# Fitting a minibinder to a HEAT repeat protein

The surface this binder covers is a stretch of helices and connecting loops on a HEAT repeat domain-containing protein from Pseudomonadota. Acidic and basic side chains lie across it, with the rings of a phenylalanine, a tryptophan and a tyrosine among them. What should a 78-residue minibinder offer such a surface? All the structures and binding effects here are inferred by computation, not observed in experiments.

Target sequence: MNGSQPTTAKSLGDLEPLPDSVSTLTRLLLEETHERHEDIVFELGLLGDATAVPAIAQAVNIPFASLVRWGNLQEFQRKCAYALARIGTLQSRAVLEHMASSADPDIQAYGEEGLARWPLK

Starting binder: MSAYEVMRIIRAVLRGSGLPALYKNLKRALRRSGVWDRLDYGAGEVSVEEVKRVIEAVRRRLSDPRAREALRALIEAL

Folding the sequences together gives this model.
Amino acid sequence: MNGSQPTTAKSLGDLEPLPDSVSTLTRLLLEETHERHEDIVFELGLLGDATAVPAIAQAVNIPFASLVRWGNLQEFQRKCAYALARIGTLQSRAVLEHMASSADPDIQAYGEEGLARWPLK
Amino acid sequence: MSAYEVMRIIRAVLRGSGLPALYKNLKRALRRSGVWDRLDYGAGEVSVEEVKRVIEAVRRRLSDPRAREALRALIEAL
């Protein structure tokens, strides 16, 4: 474990530009090789490409270690809901509805918040 | 300066400090002052001076030199 291969070449500081490819961003969103999950999901919402929806749906339920360490897990979950609302498709709405039915009260509240704003365009 | 730019600087400087408790403390202070929701979701513009006042108020209450330096560096970056 110690001294293993470092993270990807794109695991630079928070001020480094993100990749601008939706497919690259959706892959990175699900990885734990970096600490940029909030930035990535925010960007996916701005890009508005519905191909990101399945990755966001998975990511909202993952307690990424960096988010837990820094106390940003709830902020990330809320950003997932806003990204889904910005994407604004029927598929993104279905994910928000699923979030609003969650047993996790934070995810439930963010799903309801996202639905109230869907479509946020 | 846009809320998005301010928030990226806050995250970059505070993650670089390696002090998660400091970041959590600053977030709490920003929420209490009514600023956090404008910053976190990147909507519109924020008063950088208002953000700096909150950071300075938190910095004055700290004794840990690393935490104090991290907040000083943040104020300089904004």

Each mutant is made from, and compared with, the best design so far, called the parent sequence.

## Arginine 15 to valine and leucine 19 to methionine

Binder Arg15, in helix 1, forms a salt bridge with target Asp14 and rests against Glu35 and Trp70. Binder Leu19, in the following loop, grazes that tryptophan. What happens with valine and methionine in their places?

The pair is predicted to destabilize the complex. No reliable pose emerges, but valine cannot form the salt bridge and may be too short to cover the same surface. Methionine's share is unknown.

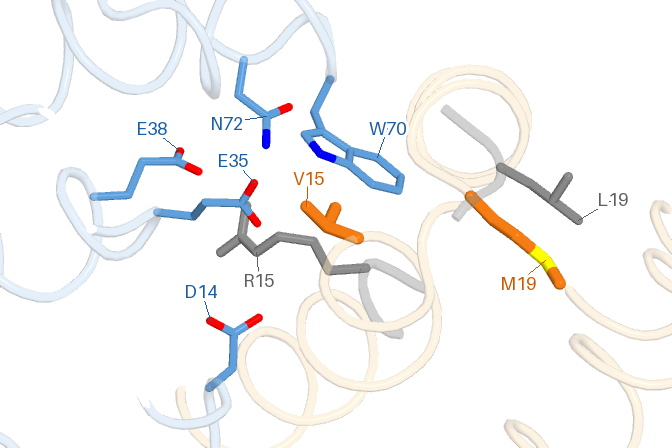
Arginine 15 to valine and leucine 19 to methionine, laid onto the parent pose, with old side chains gray, new ones orange, and target residues including Asp14, Glu35 and Trp70 blue. In every panel, a dashed line is a polar contact in that particular model; some don't hold up in repeat predictions, and the text doesn't count them.

## Alanine 12 to arginine and lysine 24 to tryptophan

Binder Ala12 sits against target Asp14 and Leu15, while binder Lys24, in helix 2, lies on target Trp70. Would the larger arginine and tryptophan make more of these contacts?

This mutant is inferior by the score, and its placement is uncertain. Either replacement could crowd a spot where the chains already meet.

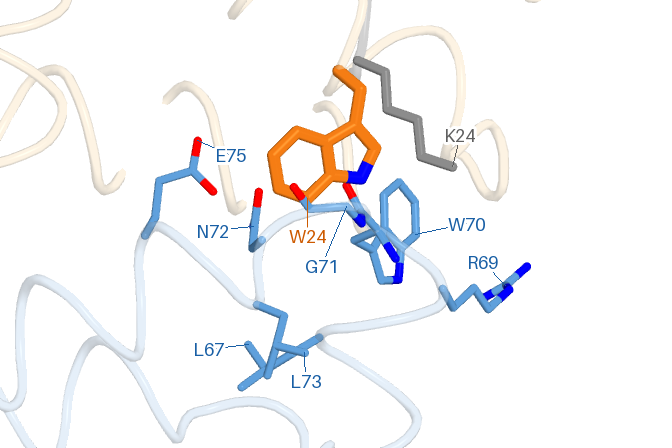
Lysine 24 to tryptophan, laid onto the parent pose near target Arg69, Trp70 and Gly71.

## Arginine 11 to proline, leucine 14 to lysine and arginine 31 to proline

Binder Arg11 and Arg31 form salt bridges with target Asp39 and Glu75 respectively, though Arg11 also sits near the target's positive Lys79. Binder Leu14 brushes target Trp70. How do two prolines and a lysine fare here?

They are predicted to be severely damaging, and leave no dependable pose. Proline offers no charge and lacks the backbone amide hydrogen that a helix uses, so both salt bridges and both helices probably suffer.

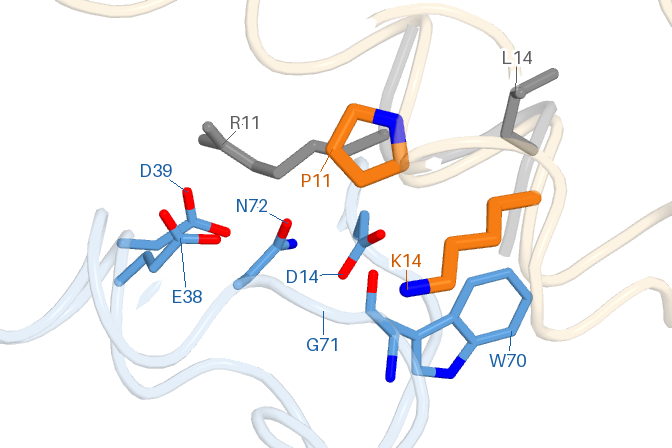
Arginine 11 to proline and leucine 14 to lysine, laid onto the parent pose near target Glu38, Asp39 and Trp70.

## Tyrosine 4 to glutamine, leucine 14 to glutamate and tyrosine 41 to phenylalanine

Binder Tyr4 leans on target Phe42, Leu14 skims target Trp70, and Tyr41, in helix 3, meets target Lys79 and Tyr82. What follows when the first two become more polar and the third loses its hydroxyl?

The result is far inferior by the score, with no trustworthy pose. Phenylalanine keeps its ring, so suspicion falls more on the nonpolar surface lost at positions 4 and 14, although the effects cannot be separated.

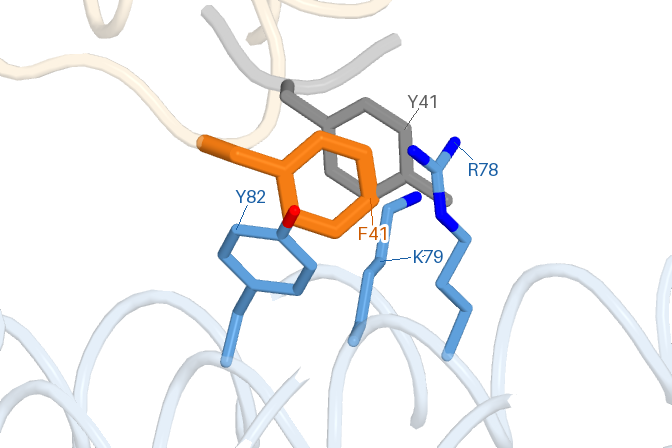
Tyrosine 41 to phenylalanine beside target Arg78, Lys79 and Tyr82.

## Lysine 24 to proline and tyrosine 41 to aspartate

Binder Lys24 contacts target Trp70, and binder Tyr41 contacts target Lys79 and Tyr82. What comes of a proline at the first site and a negative charge at the second?

Together they are predicted to destabilize the complex greatly. The pose is unresolved, but proline plausibly distorts helix 2, and a small aspartate is unlikely to replace the packing of a ring.

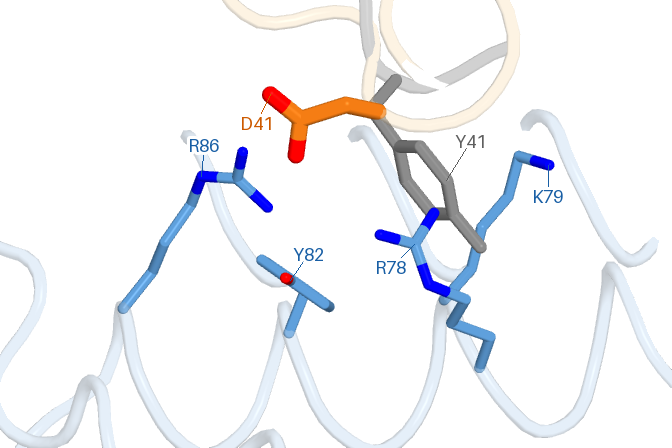
Tyrosine 41 to aspartate among target Arg78, Lys79, Tyr82 and Arg86.

## Aspartate 40 to lysine

Binder Asp40, in helix 3, holds target Lys79 through a salt bridge and a backbone hydrogen bond, but also touches target Glu75 and lies near the acidic Glu38. Which charge suits this mixed neighbourhood?

Lysine is predicted to be damaging. Its contacts cannot be assigned reliably, but pairing with target Lys79 seems to matter more than escaping the nearby acids.

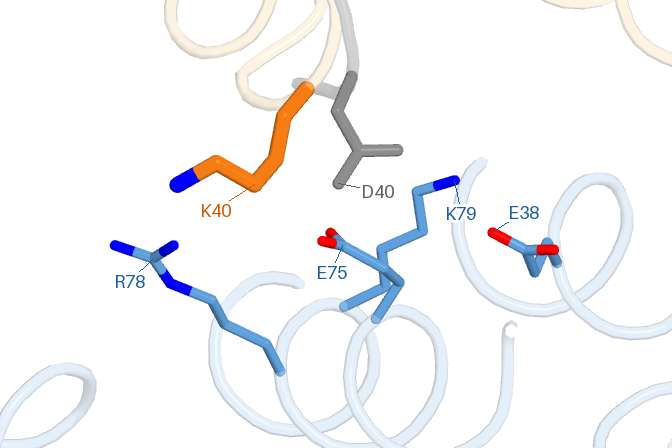
Aspartate 40 to lysine amid target Glu38, Glu75, Arg78 and Lys79.

## Lysine 27 to tyrosine

From helix 2, binder Lys27 forms hydrogen bonds with the target's Asn72 and Gly71 backbone, plus a salt bridge with its Glu75. Can tyrosine, also a hydrogen bond donor, do the job?

This single replacement is predicted to be highly damaging, and no convincing pose remains. Lysine's flexible, charged tip can serve several acceptors at once, which a neutral hydroxyl on a rigid ring probably cannot match.

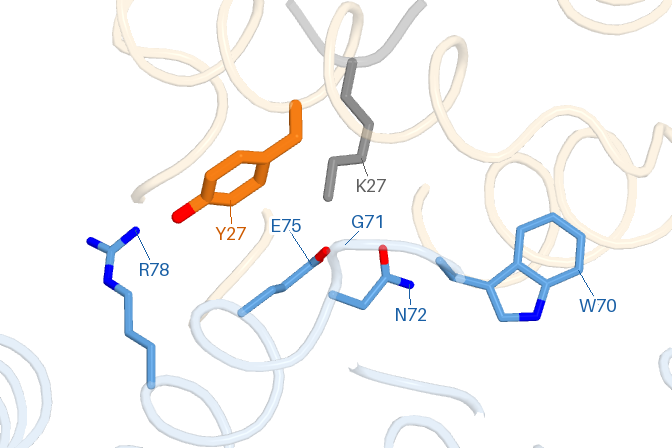
Lysine 27 to tyrosine facing target Gly71, Asn72 and Glu75.

## Alanine 43 to tryptophan

Binder Ala43, in the loop after helix 3, has no consistent contact with the target. Does a large ring here make any difference?

Tryptophan is predicted to stabilize the complex, and it joins the parent sequence. It touches target Arg86 lightly, while binder Tyr41 loses its packing against target Lys79. An indole ring can pair favorably with arginine, but so faint a contact does not fully explain the gain.

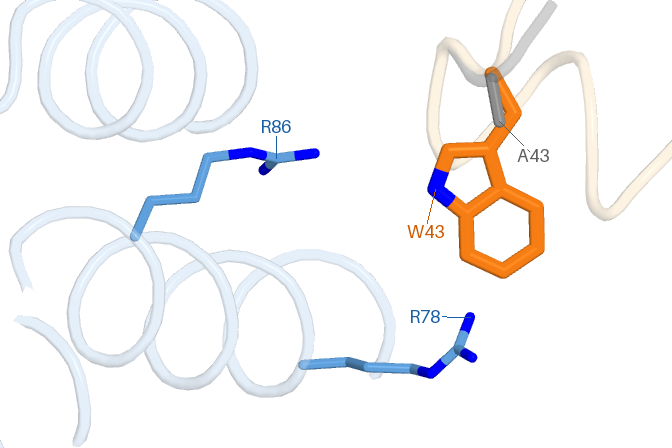
Alanine 43 to tryptophan near target Arg78 and Arg86.

## Serine 17 to phenylalanine and tyrosine 41 to tryptophan

Binder Ser17, at the end of helix 1, makes no lasting target contact, and binder Tyr41 now rests on target Tyr82. Is there room for more bulk at both?

The mutant is superior by the score, so both replacements are carried forward. Binder Trp41 keeps target Tyr82 and reaches Leu120 too, and binder Lys24 settles against target Trp70. The broader ring may cover more surface, though Phe17, still without a steady contact, could help indirectly.

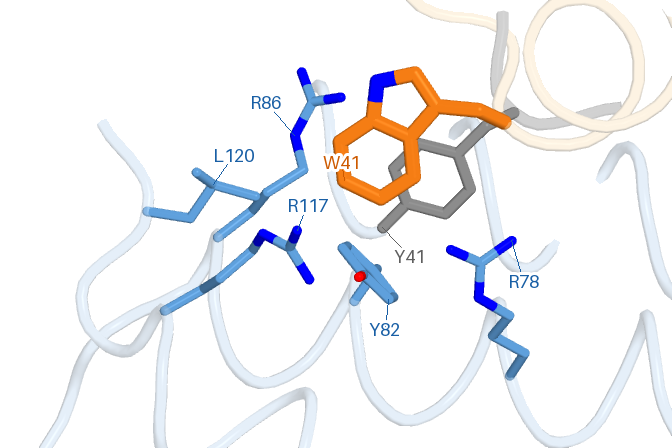
Tyrosine 41 to tryptophan with target Tyr82, Arg86, Arg117 and Leu120.

## Leucine 14 to valine

In this parent sequence, binder Leu14 lies against target Trp70. Will a smaller hydrophobic side chain serve as well?

Valine is predicted to destabilize the complex. It only grazes the ring, probably for lack of reach, and its branch next to the backbone suits a helix less well. Contacts also change elsewhere: target Phe42, for example, loses binder Tyr4 and gains binder Trp41.

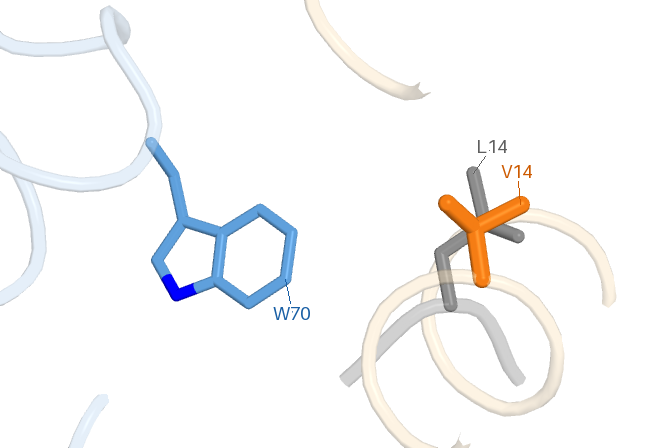
Leucine 14 to valine beside target Trp70.

## Aspartate 40 to isoleucine and tryptophan 43 to alanine

Binder Asp40 pairs with target Lys79 and touches Glu75, while binder Trp43 now rests on target Arg86. How does the design respond to two simple aliphatic side chains?

It is far inferior by the score. Binder Ile40 lies against target Arg78 and Lys79 with no charge to offer, and Ala43 hardly reaches target Arg86. Losing both a charge pair and a ring probably outweighs a new salt bridge from binder Asp37 to target Arg78.

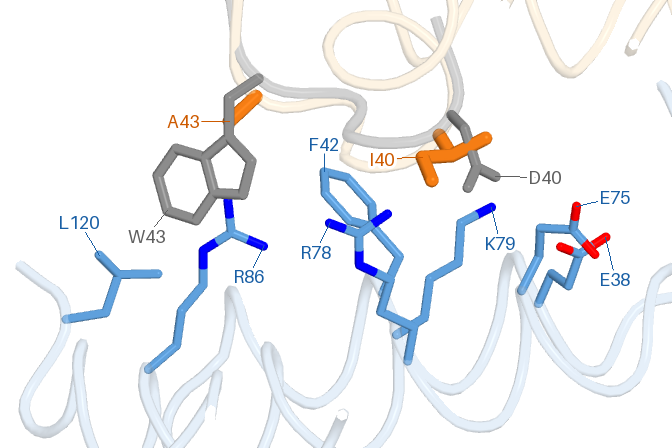
Aspartate 40 to isoleucine and tryptophan 43 to alanine near target Arg78, Lys79 and Arg86.

## Tyrosine 4 to lysine, aspartate 40 to lysine and glycine 42 to valine

Target Phe42 is covered by binder Tyr4 and brushed by binder Gly42, a loop residue, while target Lys79 pairs with binder Asp40. What is the net effect of two lysines and a valine?

The combination is predicted to be strongly damaging. Binder Val42 does meet target Phe42, but Lys4 scarcely does, and Lys40 sits against the target's positive Arg78. Repulsion and lost aromatic packing are likely causes, and valine's own effect is hidden.

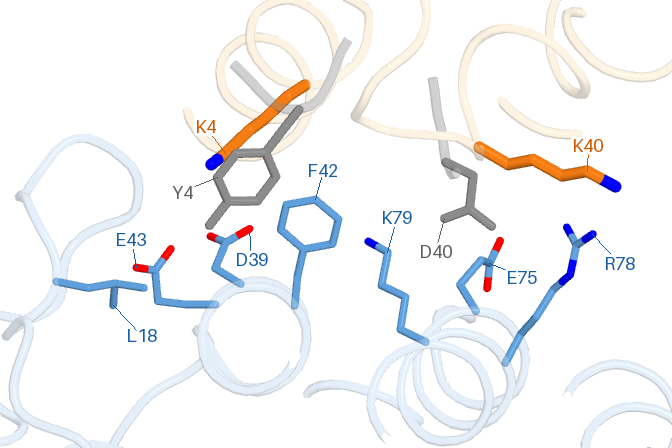
Aspartate 40 to lysine and tyrosine 4 to lysine with target Phe42, Arg78 and Lys79.

## Arginine 11 to histidine, tyrosine 23 to methionine and tryptophan 36 to tyrosine

Binder Arg11 now bridges target Glu38 and Asp39. Binder Tyr23 contacts target Trp70 and hydrogen bonds to Asn72, and binder Trp36 leans on target Glu75. Can histidine, methionine and tyrosine stand in for them?

The three are predicted to destabilize the complex severely, and the binder cannot be placed reliably. Histidine, shorter and mostly neutral, probably forfeits the salt bridges, while methionine lacks tyrosine's ring and hydroxyl. No one replacement can be singled out.

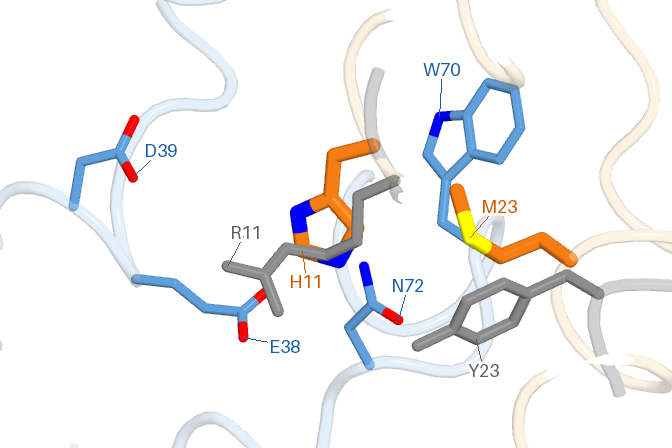
Arginine 11 to histidine and tyrosine 23 to methionine near target Glu38, Asp39, Trp70 and Asn72.

## Arginine 15 to methionine, glycine 18 to glutamine and aspartate 37 to glutamate

Binder Arg15 lies on target Glu35 and Trp70, now close to the target's positive Arg36. Binder Gly18, in a loop, skims target Trp70, and binder Asp37, in helix 3, skims target Arg78. What does removing one charge and lengthening two residues do?

This mutant is predicted to be advantageous and becomes the parent sequence. Binder Met15 keeps the packing without the like charge, Gln18 hydrogen bonds to target Glu35 and Arg69, and Glu37 stays peripheral. Less repulsion and new hydrogen bonds may together explain the gain, even though binder Ala12 loses target Asp14 and binder Trp41 loses target Leu120.

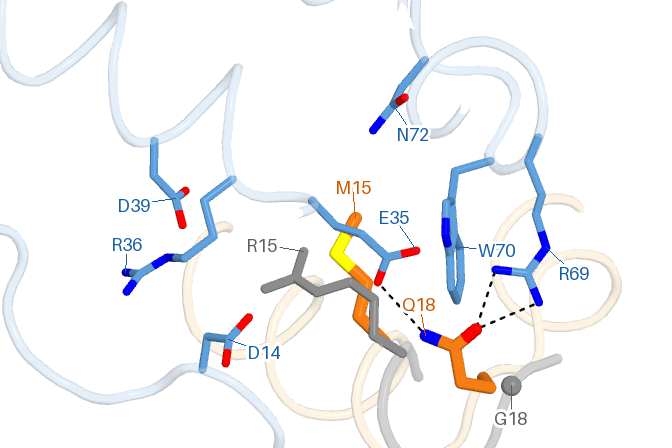
Arginine 15 to methionine and glycine 18 to glutamine among target Glu35, Arg36, Arg69 and Trp70.

## Leucine 14 to isoleucine

Binder Leu14 now makes only glancing contact with target Trp70. Does it matter if its isomer takes over?

Isoleucine is far inferior by the score. It grazes the ring much as leucine does, so local contacts do not explain the drop. Farther away, target Arg78 loses a salt bridge with binder Asp40 and gains packing from binder Trp41. As with valine, branching next to the backbone may disturb helix 1.

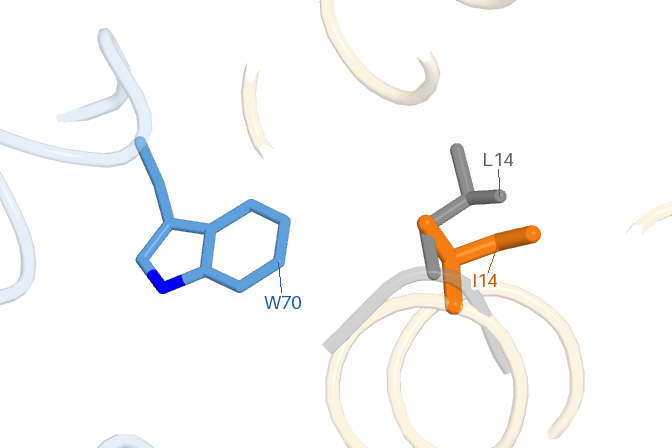
Leucine 14 to isoleucine beside target Trp70.

## Tyrosine 4 to asparagine and isoleucine 9 to valine

Binder Tyr4 rests on target Phe42, and binder Ile9 just reaches target Leu15. How does helix 1 fare with both side chains shortened?

The pair is predicted to be damaging. Neither new residue holds a steady contact, and the binder shifts. Its Trp41 picks up target Phe42, Arg78 and Lys79, but its Arg11 and Trp43 lose packing and its Asp40 loses the salt bridge to target Arg78. The tyrosine ring may help hold the binder in position, though valine could contribute to the shift.

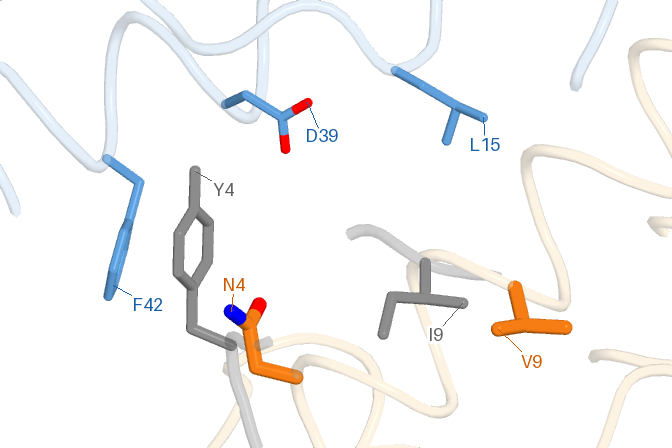
Tyrosine 4 to asparagine and isoleucine 9 to valine near target Leu15, Asp39 and Phe42.

## What does this target want from a binder?

The best design, far superior to the start by the score, carries Met15, Phe17, Gln18, Glu37, Trp41 and Trp43, and its interface is predicted with confidence.

Final binder: MSAYEVMRIIRAVLMGFQLPALYKNLKRALRRSGVWERLDWGWGEVSVEEVKRVIEAVRRRLSDPRAREALRALIEAL

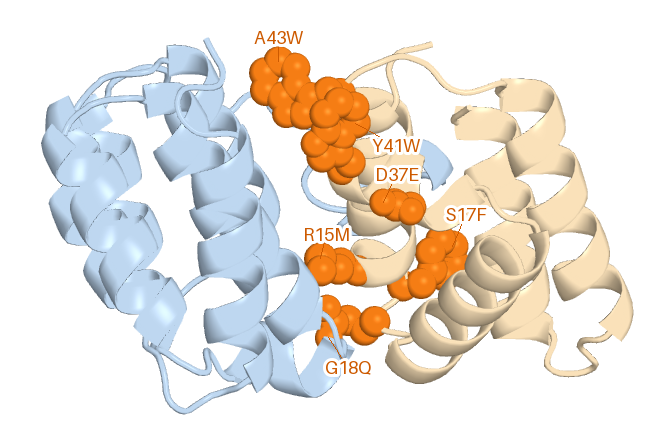
The whole final complex, with the target pale blue, the binder pale orange and the side chains that differ from the start as orange spheres.

The predictions favor matched charges: binder Lys27 and Arg31 at target Glu75, binder Arg11 at target Glu38 and Asp39, and binder Asp40 at target Arg78 and Lys79. Single replacements support Lys27 and Asp40, while the case for the arginines rests on combined ones.

They also favor aromatic rings, with binder Tyr4 on target Phe42, Trp41 on target Tyr82, and Trp43 on target Phe42 and Arg86. Of these, only Trp43 is tested alone. Around target Trp70, the preferred binder keeps Leu14, packs Met15, Pro20, Tyr23 and Lys24 against the ring, and adds hydrogen bonds from Gln18 nearby.

The same predictions argue against prolines within the binder's helices, valine or isoleucine at position 14, a positive charge at 40, tyrosine at 27, and giving up the rings at 4, 41 and 43.